Side-chain swaps in a minibinder against a SocA-like Panacea domain protein

The surface this binder covers is a mix of helix and loop, taking in the C-terminal stretch of an antitoxin SocA-like Panacea domain-containing protein from Bacteroidota. Nothing here is measured: structures and outcomes alike are computed predictions.

Target sequence: MFDIDKSKAINSMLFVLNQLGAEKSDAHKVFKILYFADQKHLVNYGRPITGDTYVKMEYGPVPSFLRNVSEGNEKEGLINKTNKHFLTTSYQYDEEDLSESEVECLKEAIAENKDISFKKLTEKSHDSAWQNAQWRIDYLAMAKAVTNNPDILNYIKINALNEQMCF

Starting binder, 75 residues: MVEELRRRAREIVRRVAAERGVEVSEEEVDRFVAFVMKMLELLGMLEGSSYETQLRWIAFVARLFVYDLREKQRR

Predicted structure:
């Protein structure tokens, strides 16, 4: 199991908002970009970026801590909703809180998804990890949705069982 | 046989670090060896995999480990 890194989670969401601009920053798009970025980093580097808990929702995976941040239930005033669906922020992400690989995965996820319609983005996010979940989407399942590489899957499996030693 | 694998794990992580320009301390090498040997045990690879497969796995984990060290050293 991967634990949430709240600082990286918040700064990942700020990074996405800073890059998308106000007209593209609807909550659905922001959350799916974060899901795909976490997924990319997981399969390429053996750990997610945020470690947030992704829950199965009708229109795809949603990061629960970051949803609470977006709704003002955590870190009030940091991120605000406008027009029910759009997220804004007056804050810049902190460059020292995100690694080079985390920024790369966020940039890739943004570039791939920023101009995709709501419907197509939803369909893309209904991957096997989402389909097979009851409510909480498992990180190992997230990895299996995008790779068949047994080495990285076995590595993630051990870490998901929380039997790891110090790194 | 297990001690030989530990010896090779030290060689492998040092080689991978050198290839990537990453300095690695004795303590970091010790942590890597303990970590990767435990992973081989938990995956059943100490008894169930060839020596060649074990070394390939060790090299795979070394690349992830060294990358993580590089990120931490960048500050």

The target presents a largely hydrophobic patch of Tyr45, Ile152, Tyr155, Ile158, Met165 and Phe167, along with polar residues such as Ser101 and Asp151. The binder meets it with its second and third helices. Every swap is in the binder, and each design is built on and compared with the incumbent, the best design so far.

1. According to the prediction, the F65W variant binds the target better than the starting design. In helix 3, Phe65 rests against the target's Phe167, whereas the larger Trp65 finds no consistent partner, so the contacts do not explain the gain. This design becomes the incumbent.

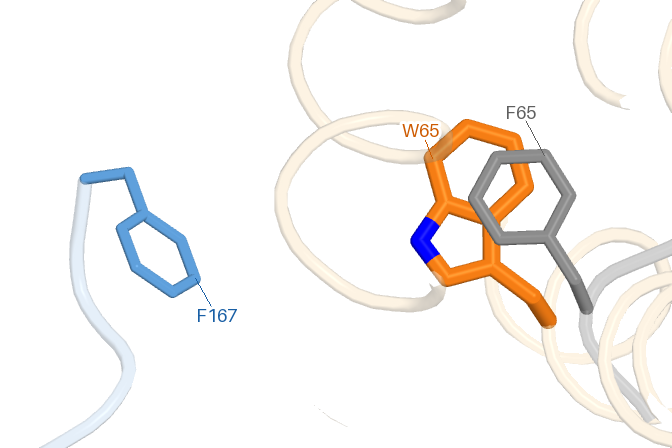
F65W near the target's Phe167, with the old side chain in gray, the new one in orange and target residues in blue. Dashes in these pictures mark polar contacts in a single prediction; the text goes by what most predictions agree on, which may be fewer bonds.

2. With L42A+R74T+R75A, the binder is predicted to grip the target far worse, and no reliable bound arrangement emerges. Leu42 in helix 2 lies against the target's Ile158, which alanine may be too short to cover. Arg74 has no lasting contact, and the terminal Arg75 sits near the target's like-charged Lys8. Lost hydrophobic contact is a plausible cause, though untested alone.

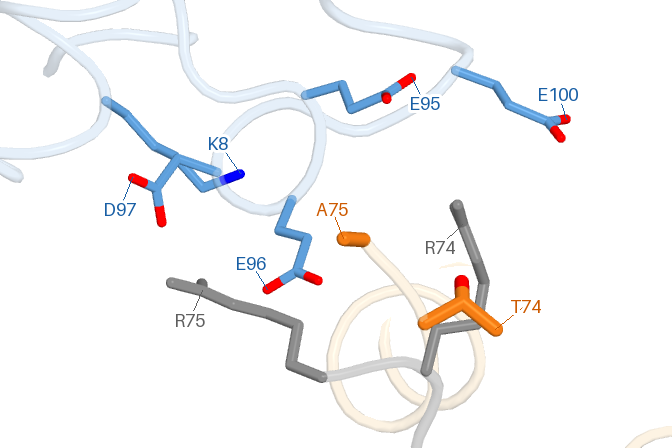
R74T and R75A, overlaid on the incumbent's pose, near the target's Lys8, Asp97 and Glu100.

3. For the D68Y variant, the predicted strength of binding holds about level. Asp68 in helix 3 forms a salt bridge with the target's Arg47. Tyrosine gives that up, but leans on Arg47 and Phe167 and hydrogen-bonds to the Tyr45 backbone. With some contacts also shifting elsewhere, the exchange seems even, and Asp68 stays.

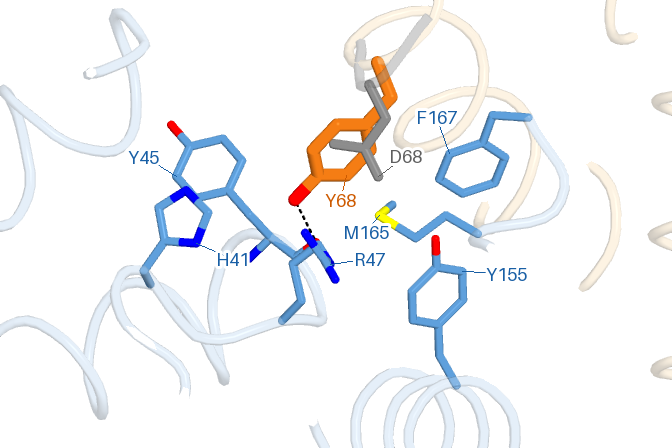
D68Y among the target's Tyr45, Arg47 and Phe167.

4. If F35M+M39E+L64I is introduced, binding is expected to weaken sharply, leaving the binder without a credible placement. All three original side chains touch the target's Tyr155, with Met39 also reaching Ile158 and Leu64 reaching Tyr45. A glutamate on this oily patch is a likely liability, but the other swaps may contribute.

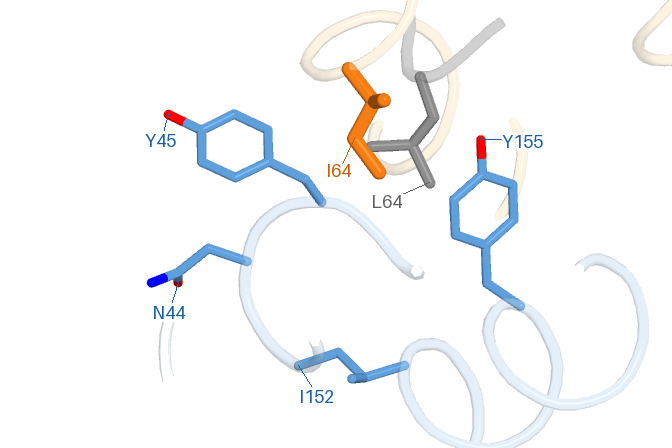
L64I near the target's Tyr45, Ile152 and Tyr155.

5. The prediction has the A34Q+Y67F+R75F variant binding far worse than the incumbent, with its position on the target uncertain. Ala34 in helix 2 makes no regular contact, and Arg75 merely neighbors the target's Lys8. Tyr67 in helix 3 sits against the target's Tyr45 and Ser101 and hydrogen-bonds to that serine. Phenylalanine lacks the hydroxyl, which may matter, though this design cannot isolate it.

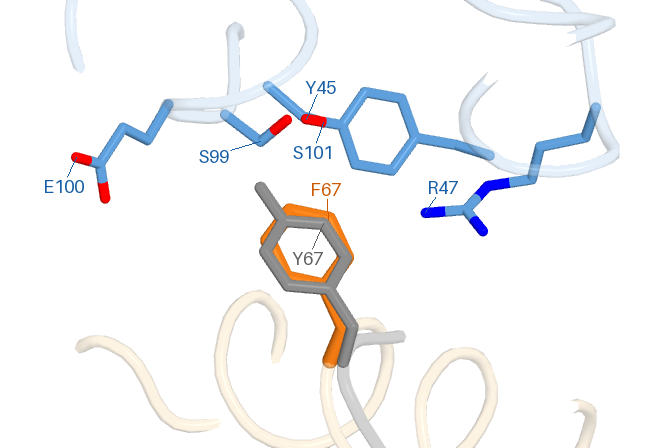
Y67F beside the target's Tyr45, Ser99 and Ser101.

6. With F35I, the modelled grip on the target is about the same. Phe35 touches the target's Tyr155, while isoleucine touches Met165 instead. One hydrophobic contact replaces another, suggesting that this position does not need a ring. The incumbent stands.

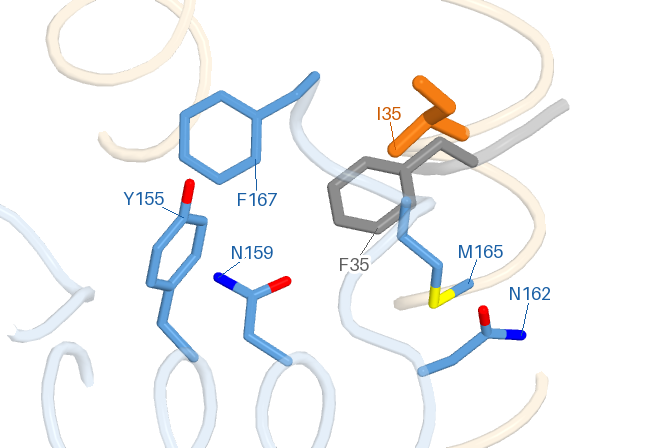
F35I near the target's Tyr155 and Met165.

7. For the F35A+L43Y+V61P variant, the computed strength of binding shrinks drastically, and no dependable complex forms. Phe35 and Val61 both contact the target's Tyr155, and Leu43 in helix 2 contacts Asn154 and Ile158. Alanine removes bulk, tyrosine may crowd its site, and proline probably disrupts helix 3. Any of these could be responsible.

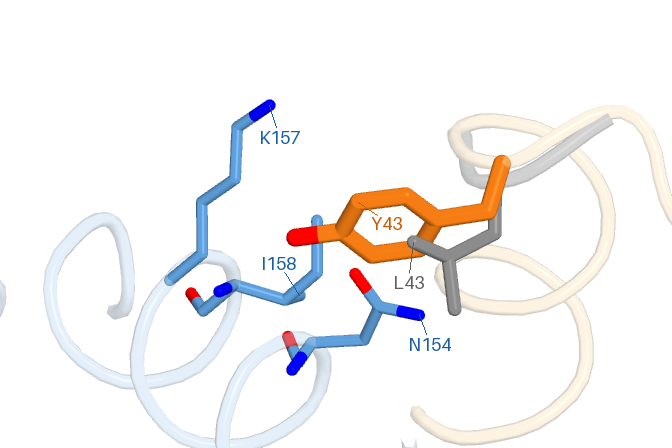
L43Y, overlaid on the incumbent's pose, beside the target's Asn154, Lys157 and Ile158.

8. If L43A+V61G+D68E is introduced, predicted binding falls steeply, again without a trustworthy pose. Glutamate retains the charge that Asp68 offers the target's Arg47. The other swaps strip away side chains that cover Ile158 and Tyr155, and glycine also tends to loosen helices, making them the likelier causes.

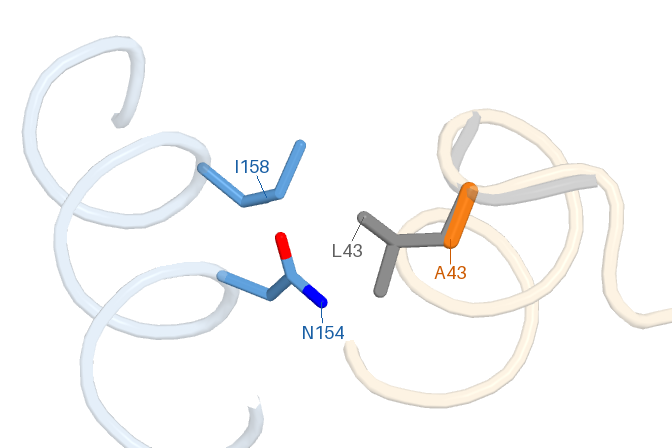
L43A, overlaid on the incumbent's pose, beside the target's Asn154 and Ile158.

9. According to the prediction, the F60L+L64F+E71D variant binds worse than the incumbent. All three swaps lie in helix 3. Leu60 keeps the target's Asp151 but loses Ile152 and Tyr155, while Phe64 adds Asn44 and Gly46 to the leucine's partners. Asp71 still touches Ser99 and gains a salt bridge with Arg47, but approaches the like-charged Glu102. The binder's Tyr67 also loses its hydrogen bond to the Ser101 side chain. The costs apparently outweigh the additions.

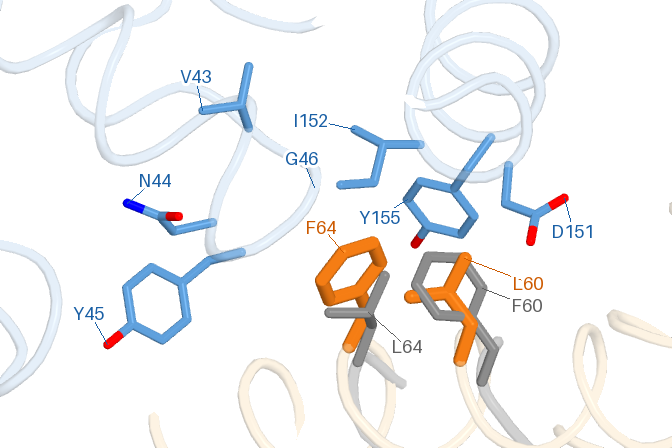
F60L and L64F near the target's Tyr45, Asp151, Ile152 and Tyr155.

10. With F35E+E71Q+R75Y, the binder is expected to grip far worse, and its placement becomes unreliable. Glu71 loses its charge beside the target's Ser99, as does Arg75 near Lys8. Glu35 puts an acid where phenylalanine meets the target's Tyr155. As in design 4, charge on the hydrophobic patch is a suspect, without proof.

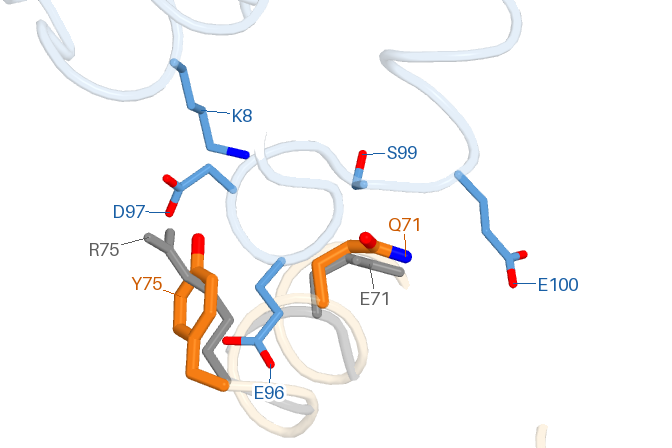
E71Q and R75Y, overlaid on the incumbent's pose, near the target's Lys8, Ser99 and Glu100.

11. For the L42Q+L64F+D68E variant, the predicted strength of binding grows. Gln42 stays against the target's Ile158 and adds a hydrogen bond to Asn162. Phe64 keeps Tyr45 and Tyr155 and picks up Ile152. The longer Glu68 preserves the Arg47 salt bridge while reaching Met165 and Phe167. Elsewhere, the binder's Arg31 engages Cys166 and Phe167, and its Phe35 leaves Tyr155. L64F and D68E each also appear in a weaker design, so the credit belongs to the combination, which becomes the incumbent.

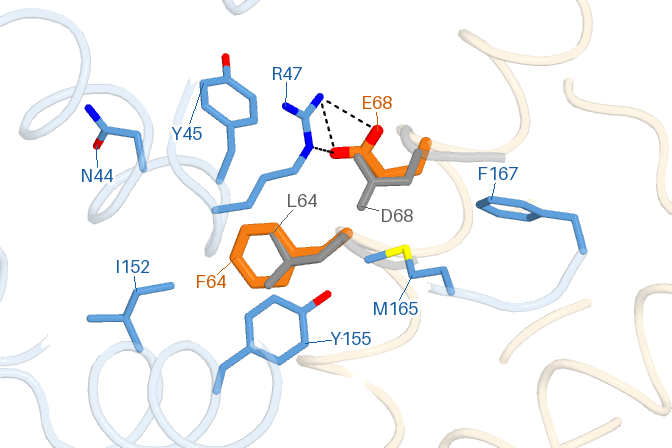
L64F and D68E among the target's Tyr45, Arg47, Tyr155, Met165 and Phe167.

12. If F35Y+W57F+F60T is introduced, binding is predicted to improve greatly. Tyr35 touches the target's Met165, as Phe35 does by now, and Phe57 in helix 3 retains the tryptophan's partners, Asp151, Asn154 and Tyr155. Thr60 keeps Asp151 and Ile152 but releases Tyr155. The binder's Lys38 gains a salt bridge with Glu163 and its Arg56 settles against Asp151, while the Gln42 hydrogen bond and a salt bridge from Arg70 to the target's Glu100 disappear. Less bulk near Asp151 may let the helix seat better, but the contacts do not clearly explain so large a gain. All three swaps carry forward.

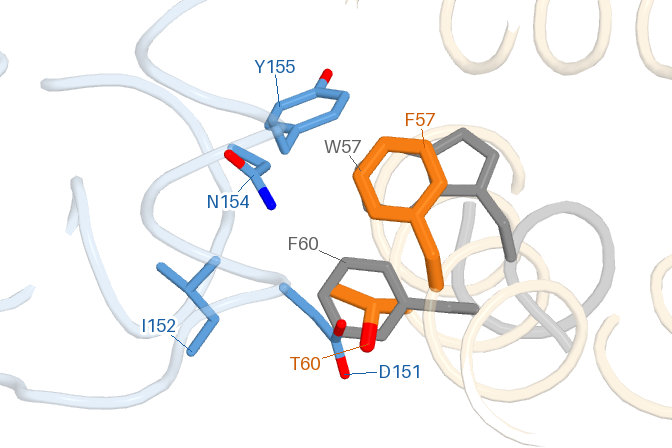
W57F and F60T beside the target's Asp151, Ile152, Asn154 and Tyr155.

13. According to the prediction, the L69F variant binds about as well as the incumbent. Leucine and phenylalanine at this helix 3 position both meet the target's Phe167, so the ring seems to add little. Leu69 stays.

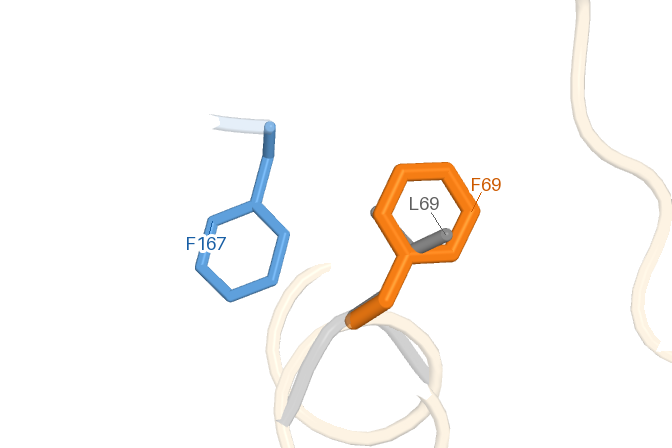
L69F next to the target's Phe167.

14. With F32W, the computed grip is essentially unchanged. Neither side chain at this helix 2 position keeps contact with the target. Elsewhere, the binder's Gln42 regains its bond to Asn162 and its Lys38 loses the bridge to Glu163, among other shifts that appear to cancel. The swap is not kept.

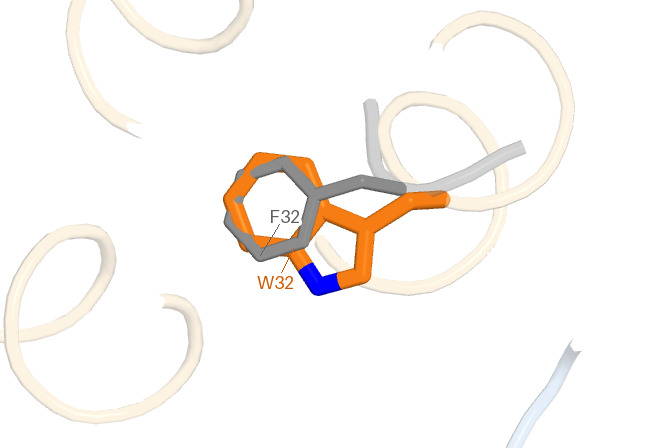
F32W, with no target residue close enough to be drawn.

15. For the L69M variant, the modelled strength of binding persists at about the same level. Methionine touches the target's Phe167 just as leucine does, suggesting again that several hydrophobic side chains serve here. The incumbent remains.

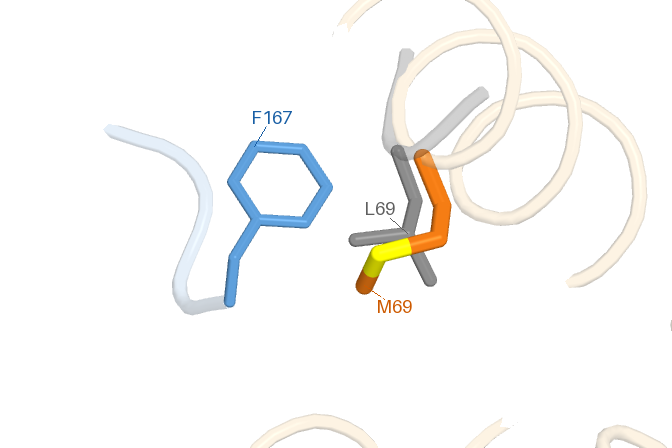
L69M next to the target's Phe167.

The best overall is design 12, carrying F35Y+L42Q+W57F+F60T+L64F+F65W+D68E. It has a confidently modelled interface and is predicted to bind far better than the starting design.

Final sequence: MVEELRRRAREIVRRVAAERGVEVSEEEVDRFVAYVMKMLEQLGMLEGSSYETQLRFIATVARFWVYELREKQRR

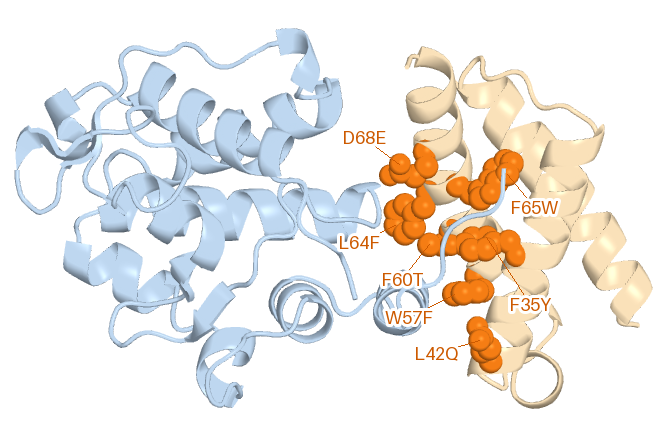
The final complex, with the target in pale blue, the binder in pale orange and side chains that differ from the start as orange spheres.

The predictions favor hydrophobic cover over the target's Tyr155 and Ile158, supplied by the binder's Met39, Leu43, Phe57, Val61 and Phe64, with the smaller Thr60 beside the target's Asp151 and Ile152. The target's Met165 and Phe167 form a second patch, served by the binder's Arg31, Tyr35, Trp65, Glu68, Leu69 and Lys72. In this final setting, Trp65 does contact both and hydrogen-bonds to the Cys166 backbone. Position 69 accepts leucine, phenylalanine or methionine, and position 35 tolerates isoleucine in an earlier incumbent.

Around these patches, the predictions favor matched polar partners: the binder's Lys38, Arg56 and Glu68 pair with the target's Glu163, Asp151 and Arg47, and its Tyr67 hydrogen-bonds to Ser99 and Ser101. They argue against acids at binder positions 35 and 39, alanine at 35, 42 or 43, tyrosine at 43, glycine or proline at 61, and removing the Tyr67 hydroxyl. Each of those cautions comes from swaps made in groups, so each remains an inference.